Designing a minibinder for a nucleotidyltransferase family protein

The binder covers a surface where helices rich in hydrophobic and aromatic side chains meet loops and a strand edge, with charged groups nearby. This surface belongs to the target, a nucleotidyltransferase family protein from candidate bacterial phyla.

Target sequence: MGPLSFLRSYEATMPNLFEEFRAVVGALTGAHVPYALCGGIAMSIHAHPRATVDIDFLAPPDAVTEIADALVPLGFVRRERAPTRLAEREVVMHQLTKIVPDDPEVLVLDVIEVRPGATARAWETRISAEWEGHPVTVVSRDGLIGLKRLRGSPQDIADITLLEGQA

The starting minibinder, 79 residues long: NIMKIDTKKILKAFFLHMIERFGDLFVENFGGKSDEEILAFLYDYVARKAPNLSEEEKMEAAELMLKALRKFLEERKAQ

A model of the two together, with the target as the first chain:
Amino acid sequence: MGPLSFLRSYEATMPNLFEEFRAVVGALTGAHVPYALCGGIAMSIHAHPRATVDIDFLAPPDAVTEIADALVPLGFVRRERAPTRLAEREVVMHQLTKIVPDDPEVLVLDVIEVRPGATARAWETRISAEWEGHPVTVVSRDGLIGLKRLRGSPQDIADITLLEGQA
Amino acid sequence: NIMKIDTKKILKAFFLHMIERFGDLFVENFGGKSDEEILAFLYDYVARKAPNLSEEEKMEAAELMLKALRKFLEERKAQ
């Protein structure tokens, strides 16, 4: 099989996460919805790329519905279930999902709600950035460290070391 | 003053996920290919996904992705 044949087969059978990410950020920015990129994408921006499957946002409580509404045209639906509560309710997380035709995997987008504590500090220190000629918002390096300390997994601790070493 | 997000990093992050999820497909399609053949595919992929990158940036992204894919393929052979 030649490279062109593989290319067509690959694109026809796999989700285009990069194009989905571009579309999501474009929709939120174009609708002037308050958000900040966080999670694995923010880790890749501030340090080294890591395998990333999820799109993670930090947003004020009243912006969650605005995010959901802005992403409806892209095929995302808000989960009906109650938001996930973690770290003794310091973290409140909302999920949107998109079923991609011809792909058994569902795209997941998480929105972490701003609340007193580490998420509020990450929100207050969020930075303006530019991607592909357009404004985007991302948590700062310090804000990302704070969010990772809140969860504190072994991977989060390793990520904190990388983020602190690249200041 | 404004941070400029490096598109190559975002592309690589998603490509690493694809390798993890679809590793058998990558072994099947690239396991017997030369670096030159793989690089040509990756360059074309980058050029289509991020057309606004410079030619140098497209090649840099493709080379980063090649290194990651080659490491994965070699690790699968060692098993």
């Amino acid at each position: 099989m030649g490279p062109l044949s593989f290319l067509r087969s690959y694109e026809a059978t796999m989700p285009n996460l990069f194009e989905e990410f571009r579309a999501v950020v474009g929709a939120l920015t174009g609708a002037h919805v308050p958000y900040a990129l966080c999670g694995g994408i923010a880790m890749s921006i501030h340090a080294h790329p890591r395998a990333t499957v999820d799109i993670d946002f930090l947003a004020p409580p009243d912006a969650v519905t605005e995010i959901a509404d802005a992403l409806v045209p892209l095929g995302f639906v808000r989960r009906e279930r109650a938001p996930t509560r973690l770290a003794e309710r310091e973290v409140v997380m909302h999920q949107l999902t998109k079923i991609v035709p011809d792909d058994p995997e569902v795209l997941v987008l998480d929105v972490i709600e701003v609340r007193p504590g580490a998420t509020a500090r990450a929100w207050e220190t969020r930075i303006s950035a530019e991607w592909e000629g357009h404004p985007v918002t991302v948590v700062s390096r310090d804000g990302l460290i704070g969010l990772k300390r809140l969860r504190g997994s072994p991977q989060d601790i390793a990520d904190i070391t990388l983020l602190e070493g690249q200041a | 003053n404004i941070m400029k997000i490096d598109t190559k990093k975002i592309l690589k992050a998603f490509f690493l996920h694809m390798i993890e999820r679809f590793g058998d497909l990558f072994v099947e399609n690239f396991g017997g290919k030369s670096d030159e053949e793989i690089l040509a595919f990756l360059y074309d992929y980058v050029a289509r996904k991020a057309p606004n990158l410079s030619e140098e940036e497209k090649m840099e992204a493709a080379e980063l992705m090649l290194k990651a894919l080659r490491k994965f393929l070699e690790e699968r052979k060692a098993q």

All structures and binding outcomes here come from a structure prediction model, not from measurement. Each round makes substitutions in the template, the best design so far, and is compared with it.

Round 1. What do Ala13Val and Met18Val do in the binder's first helix? Result: The design ranks lower, and the template stays. Val13 rests against target Pro49 but lacks alanine's backbone hydrogen bond to target Thr52, while position 18 trades target Tyr10 for Met14. Binder Phe14 and His17 also lose Thr52, suggesting that branched side chains seat this helix less well, though either valine could be responsible.

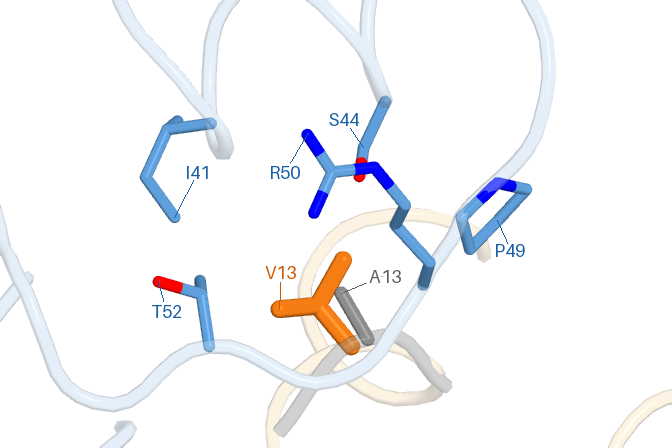
Ala13Val near target Pro49 and Thr52, with the old side chain gray, the new one orange and target residues blue. Here and below, any dashes link polar atoms that lie close in one sampled model; the discussion ignores those that don't recur across predictions.

Round 2. How does the binder fare with Met3Asn in its opening loop and Ile10Phe in its first helix? Result: Computed binding goes down sharply, and neither is kept. Asn3 retains the backbone hydrogen bond to target Glu130 but loses methionine's contacts with Ile45, His46, Ile127 and Ala129. Phe10 adds target Ile41 and Trp131 to isoleucine's partners. Lost loop packing, crowding by the ring or both may be the cause.

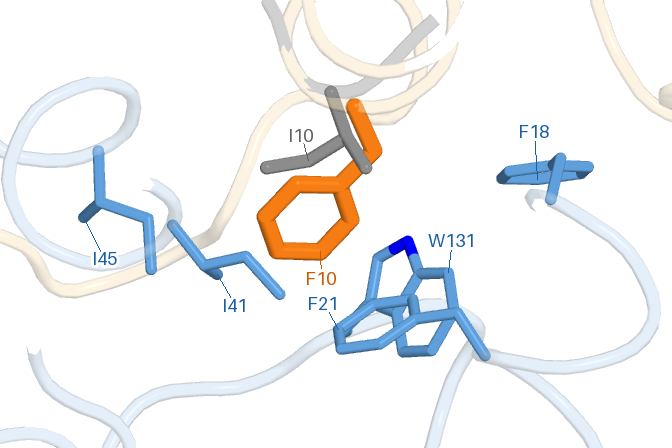
Ile10Phe among target Phe18, Phe21, Ile41, Ile45 and Trp131.

Round 3. What follows from Phe14Arg and Leu16Phe in the first helix? Result: This design is far less likely to bind, by the model, and is dropped. In the template, Phe14 sits among target Leu17, Phe18, Phe21, Ile41 and Thr52, while Leu16 meets target Arg50 and Ala51. The variant cannot be placed reliably, so its contacts are unknown, but a charge in that largely nonpolar pocket is probably costly.

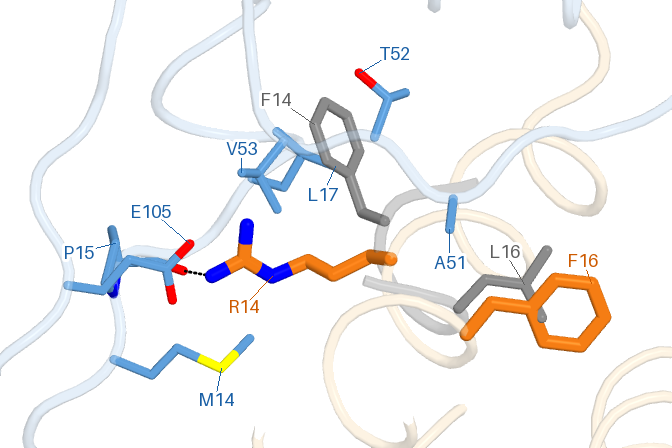
Phe14Arg and Leu16Phe with target Leu17, Ala51 and Thr52.

Round 4. What about Ile2Thr in the opening loop together with Phe14Trp? Result: The pair ranks far lower and is set aside. Thr2 still meets target Ala129 and Glu130. Trp14 keeps most of phenylalanine's partners but loses target Ile41, and binder Ile10 exchanges target Ile45 for Trp131. The larger ring may fit the pocket poorly, although its effect is not isolated.

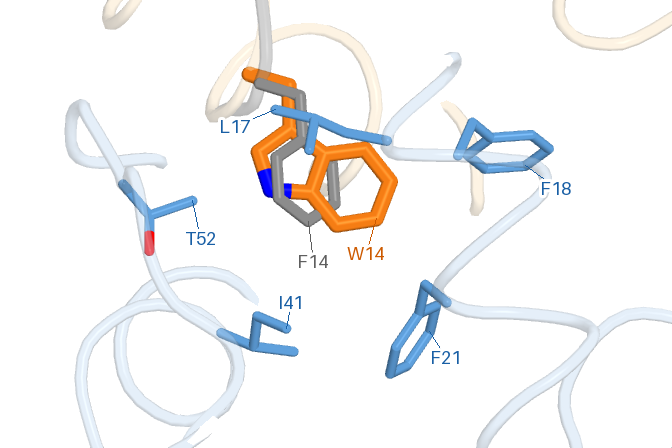
Phe14Trp among target Leu17, Phe18, Phe21, Ile41 and Thr52.

Round 5. How does Ala13Val combine with Phe14Asn? Result: Computed binding goes down steeply, leaving the template unchanged. No reliable placement emerges to compare with the template's Ala13 hydrogen bond and Phe14 packing. Small, polar asparagine is probably a poor replacement for the ring, but the valine, also present in round 1, may share the blame.

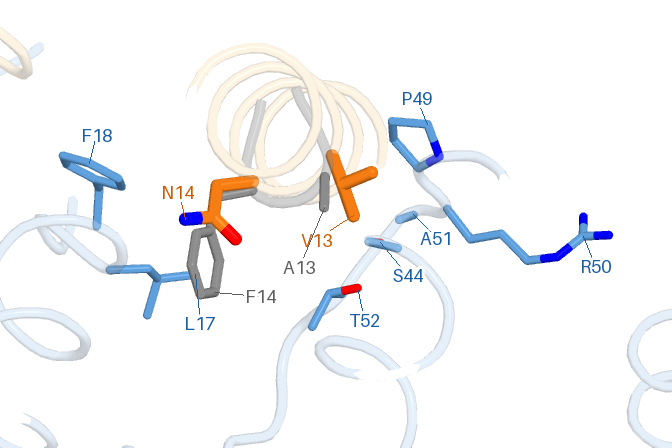
Phe14Asn and Ala13Val laid onto the earlier design's pose, near target Leu17, Phe18, Pro49 and Thr52.

Round 6. What happens with Arg48Asn and Lys49Glu in the third helix? Result: The variant is less likely to bind, by the model, and is not kept. Binder Arg48 and Lys49 form salt bridges with target Glu11 and Glu19, respectively. Asn48 instead touches target Pro3, while Glu49 hydrogen-bonds to target Asn16 but brings a negative charge close to Glu19. This acidic patch appears to prefer positive partners to negative ones.

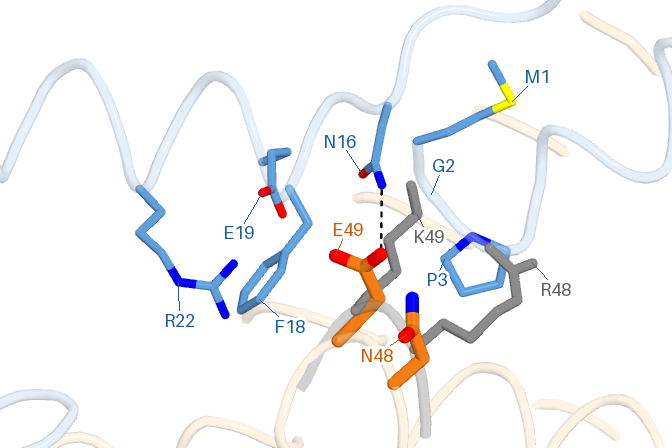
Lys49Glu and Arg48Asn with target Pro3, Asn16, Glu19 and Arg22.

Round 7. Where do Leu11Asn in the first helix and Asp44Glu in the third leave the design? Result: It ranks much lower, so the template stands. Leu11 lies against target Phe18, which Asn11 only grazes, and position 44 makes marginal contact before and after. Binder Phe14 also loses target Ile41, and binder Lys49 loses target Phe18 and the Glu19 salt bridge. Poorer hydrophobic cover for Phe18 is a plausible explanation.

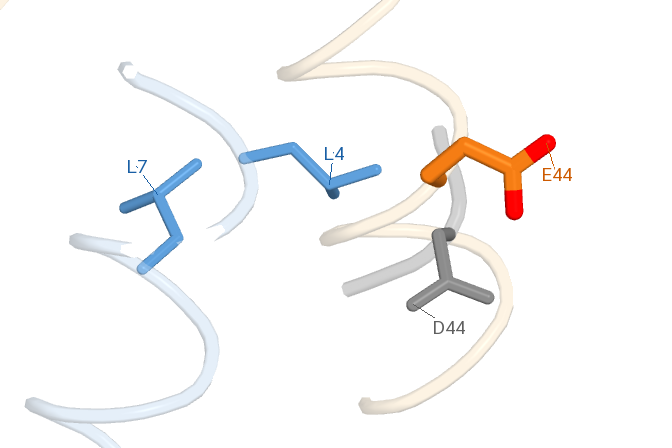
Asp44Glu near target Leu4 and Leu7.

Round 8. What comes of Met3Ile with Ala50Trp, in the loop after the third helix? Result: Computed binding goes down a long way, and both are discarded. Ile3 keeps target Ile127 and the Glu130 backbone bond but loses Ile45, His46 and Ala129. Trp50 reaches target Phe18, whereas alanine only brushes Arg22. Binder Lys9 and Ile10 both lose their hold on target Ile45, so either new shape may unsettle the first helix.

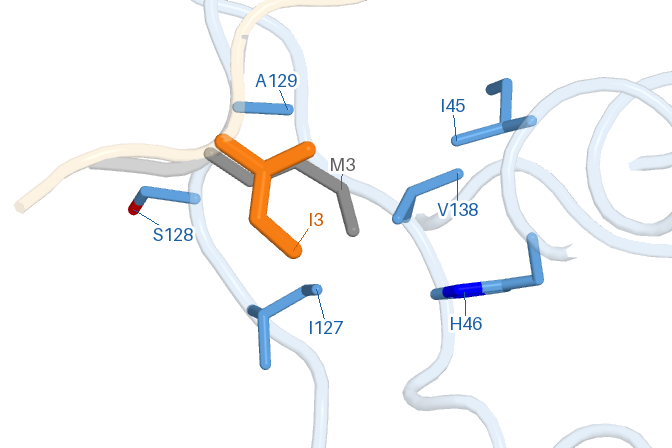
Met3Ile near target Ile45, His46, Ile127 and Ala129.

Round 9. What is the effect of Glu20Gln in the first helix with Lys49His? Result: The design ranks about the same, and the template is retained. Gln20 largely withdraws from target Ala51. His49 replaces the salt bridge to target Glu19 with hydrogen bonds to Glu11, Asn16 and Glu19, and stays against Phe18. These polar contacts may compensate for the lost charge.

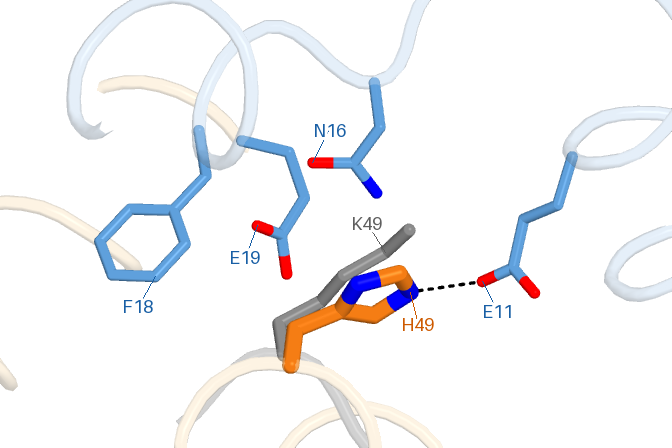
Lys49His with target Glu11, Asn16, Phe18 and Glu19.

Round 10. How do Phe22His, in the loop after the first helix, and Phe30Tyr, in the second helix, fare? Result: The design ranks higher and becomes the template. His22 keeps phenylalanine's contact with target Met14 and adds packing and a hydrogen bond with Tyr10. Tyr30 meets target Phe6, as Phe30 does. A ring with polar atoms plausibly suits the target's tyrosine, though the substitutions are not tested separately here.

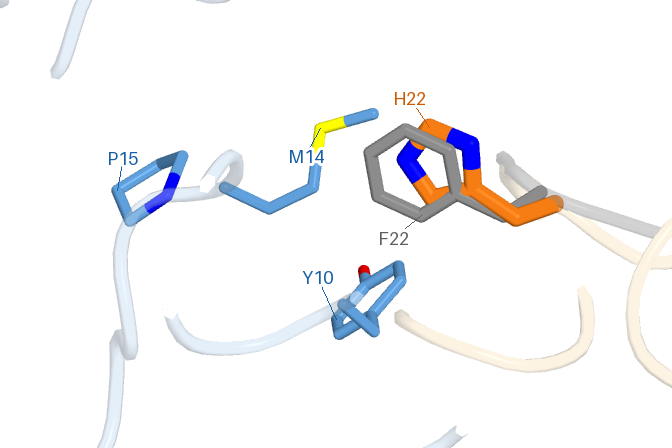
Phe22His beside target Tyr10, Met14 and Pro15.

Round 11. What do Met3Leu and the reversion Tyr30Phe do to this template? Result: Computed binding goes down, and neither is carried forward. Leu3 holds target Ala129 and the Glu130 backbone bond but loses His46 and Ile127. Position 30 stays against target Phe6. The lost contacts suggest that methionine's long, flexible chain fits this spot better than a branched one.

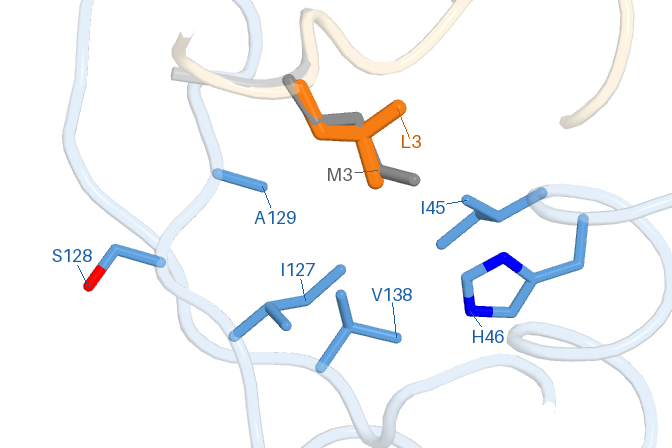
Met3Leu near target His46, Ile127 and Ala129.

Round 12. What about Glu20Leu with Lys33Leu, in the loop after the second helix? Result: The variant is about as likely to bind, by the model, and the template stays. Leu20 has only faint contact with target Ala51, which glutamate rests against, and Leu33 meets target Pro3 just as lysine does. Neither charge seems essential, and the added hydrophobic surface brings no evident benefit.

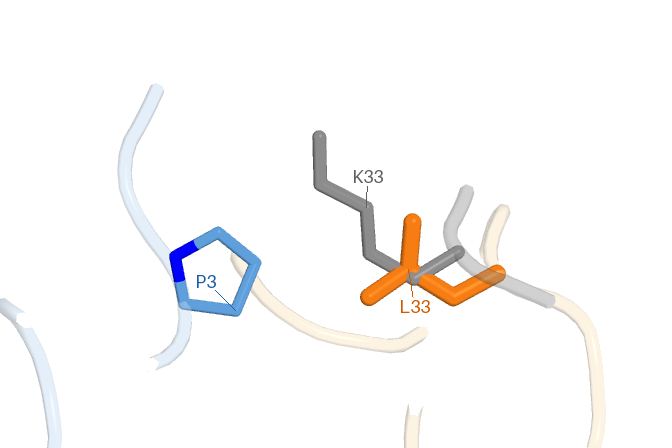
Lys33Leu beside target Pro3.

Round 13. What follows from Phe41Asp in the third helix and Met65Gln in the fourth? Result: Computed binding goes up, and both enter the template. Phe41 lies against target Pro3 and Leu4, whereas Asp41 meets Ser5. Position 65 has no consistent target contact in either form. A small acidic side chain may suit the start of the target's helix, where backbone amides are available, but the contacts alone do not explain the gain.

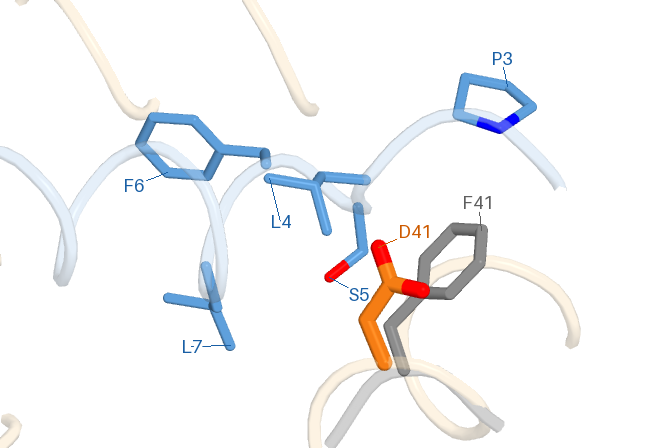
Phe41Asp near target Pro3, Leu4 and Ser5.

Round 14. How does the second helix respond to Leu25Phe and Tyr30Asp? Result: The design ranks lower and is dropped. Phe25 keeps target Phe6 but exchanges Tyr10 for Ser9. Asp30 replaces ring packing against target Phe6 with hydrogen bonds to the backbone of Ser5 and Phe6. Binder His22 loses its hydrogen bond to target Tyr10, so the new polar contacts may not repay the disruption around these aromatic residues.

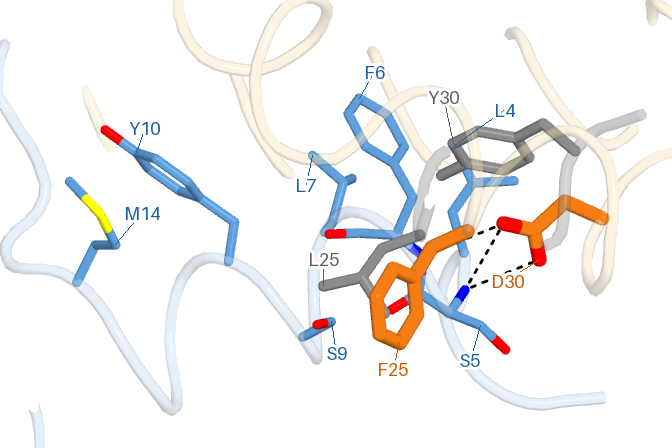
Leu25Phe and Tyr30Asp with target Ser5, Phe6, Ser9 and Tyr10.

Round 15. What happens with Phe26Asn and Tyr30Glu in the same helix? Result: The variant is much less likely to bind, by the model, and is not kept. The template's rings together cover target Phe6 and Leu7, but neither polar replacement maintains contact. The binder shifts, and its first helix loses contacts with target Leu17, Ile41 and Ile45. The aromatic pair probably helps hold the whole binder in position.

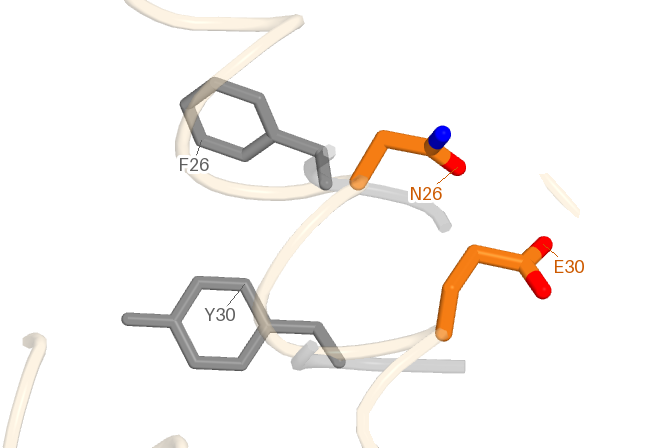
Phe26Asn and Tyr30Glu, with the old binder laid onto the new pose and no target residue close enough to draw.

Round 16. Where do Leu11Gln and Ala13Gly in the first helix lead? Result: Computed binding goes down sharply, and the template stands. Gln11 still meets target Phe18, and Gly13 keeps the backbone bond to target Thr52. Hydrogen bonds from binder Lys9 to target Ile45 and from binder His22 to target Tyr10 disappear. The local contacts explain little, though glycine may loosen the helix and glutamine offers a less hydrophobic surface.

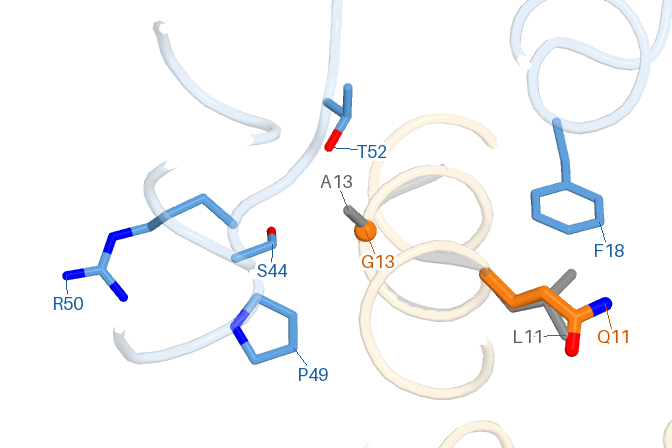
Ala13Gly and Leu11Gln near target Phe18, Pro49 and Thr52.

Round 17. What comes of Tyr30Phe with Asn52His, in the loop after the third helix? Result: The design ranks about level, so neither is adopted. Phe30 keeps target Phe6 and adds Leu7, His52 reaches target Glu132 where asparagine has no lasting contact, and binder Asp41 gains hydrogen bonds. These additions bring no clear advantage. The tyrosine hydroxyl appears dispensable, which tentatively points to His22 in round 10 and Leu3 in round 11 as the influential changes.

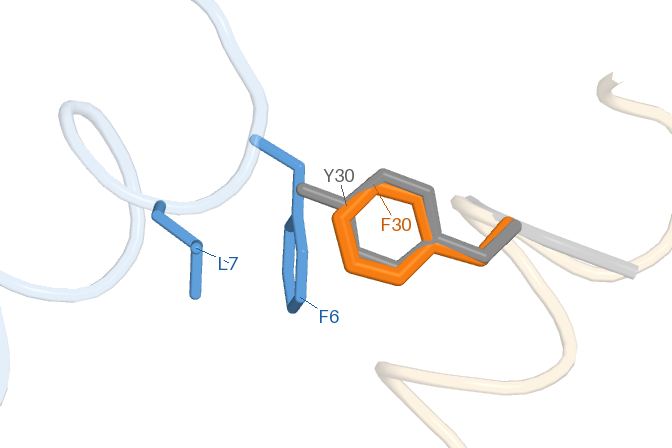
Tyr30Phe beside target Phe6 and Leu7.

The best design overall is the template from round 13, carrying Phe22His, Phe30Tyr, Phe41Asp and Met65Gln. It ranks higher than the start, and its interface is predicted with confidence.

Final sequence: NIMKIDTKKILKAFFLHMIERHGDLFVENYGGKSDEEILADLYDYVARKAPNLSEEEKMEAAELQLKALRKFLEERKAQ

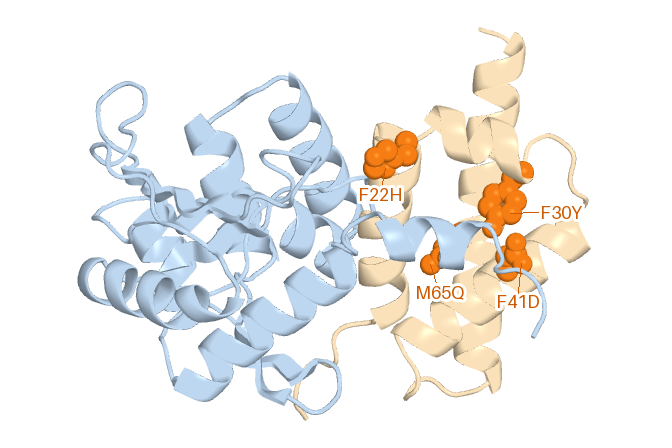
The whole final complex, with the target pale blue, the binder pale orange and side chains that differ from the start as orange spheres.

What does this target want from a binder? The predictions favor a hydrophobic face on the first helix, with binder Ile10, Leu11 and Phe14 gathered around target Phe18, and a small Ala13 bonding through its backbone to target Thr52. They also favor a flexible Met3 beside the target's strand and aromatic rings at binder positions 26 and 30 over target Phe6.

Around that core, the predictions favor polar partners: His22 by target Tyr10, Asp41 by target Ser5 (introduced only alongside Gln65), and positive or hydrogen-bonding groups at 48 and 49 that reach target Glu11 and Glu19. Binder positions 20, 33 and 52 appear tolerant. Although paired substitutions leave individual blame uncertain, the predictions argue against polar or oversized residues at 14, polar residues at 11, valine or glycine at 13, replacing Met3, stripping the second helix of its rings, and placing a negative charge at 49.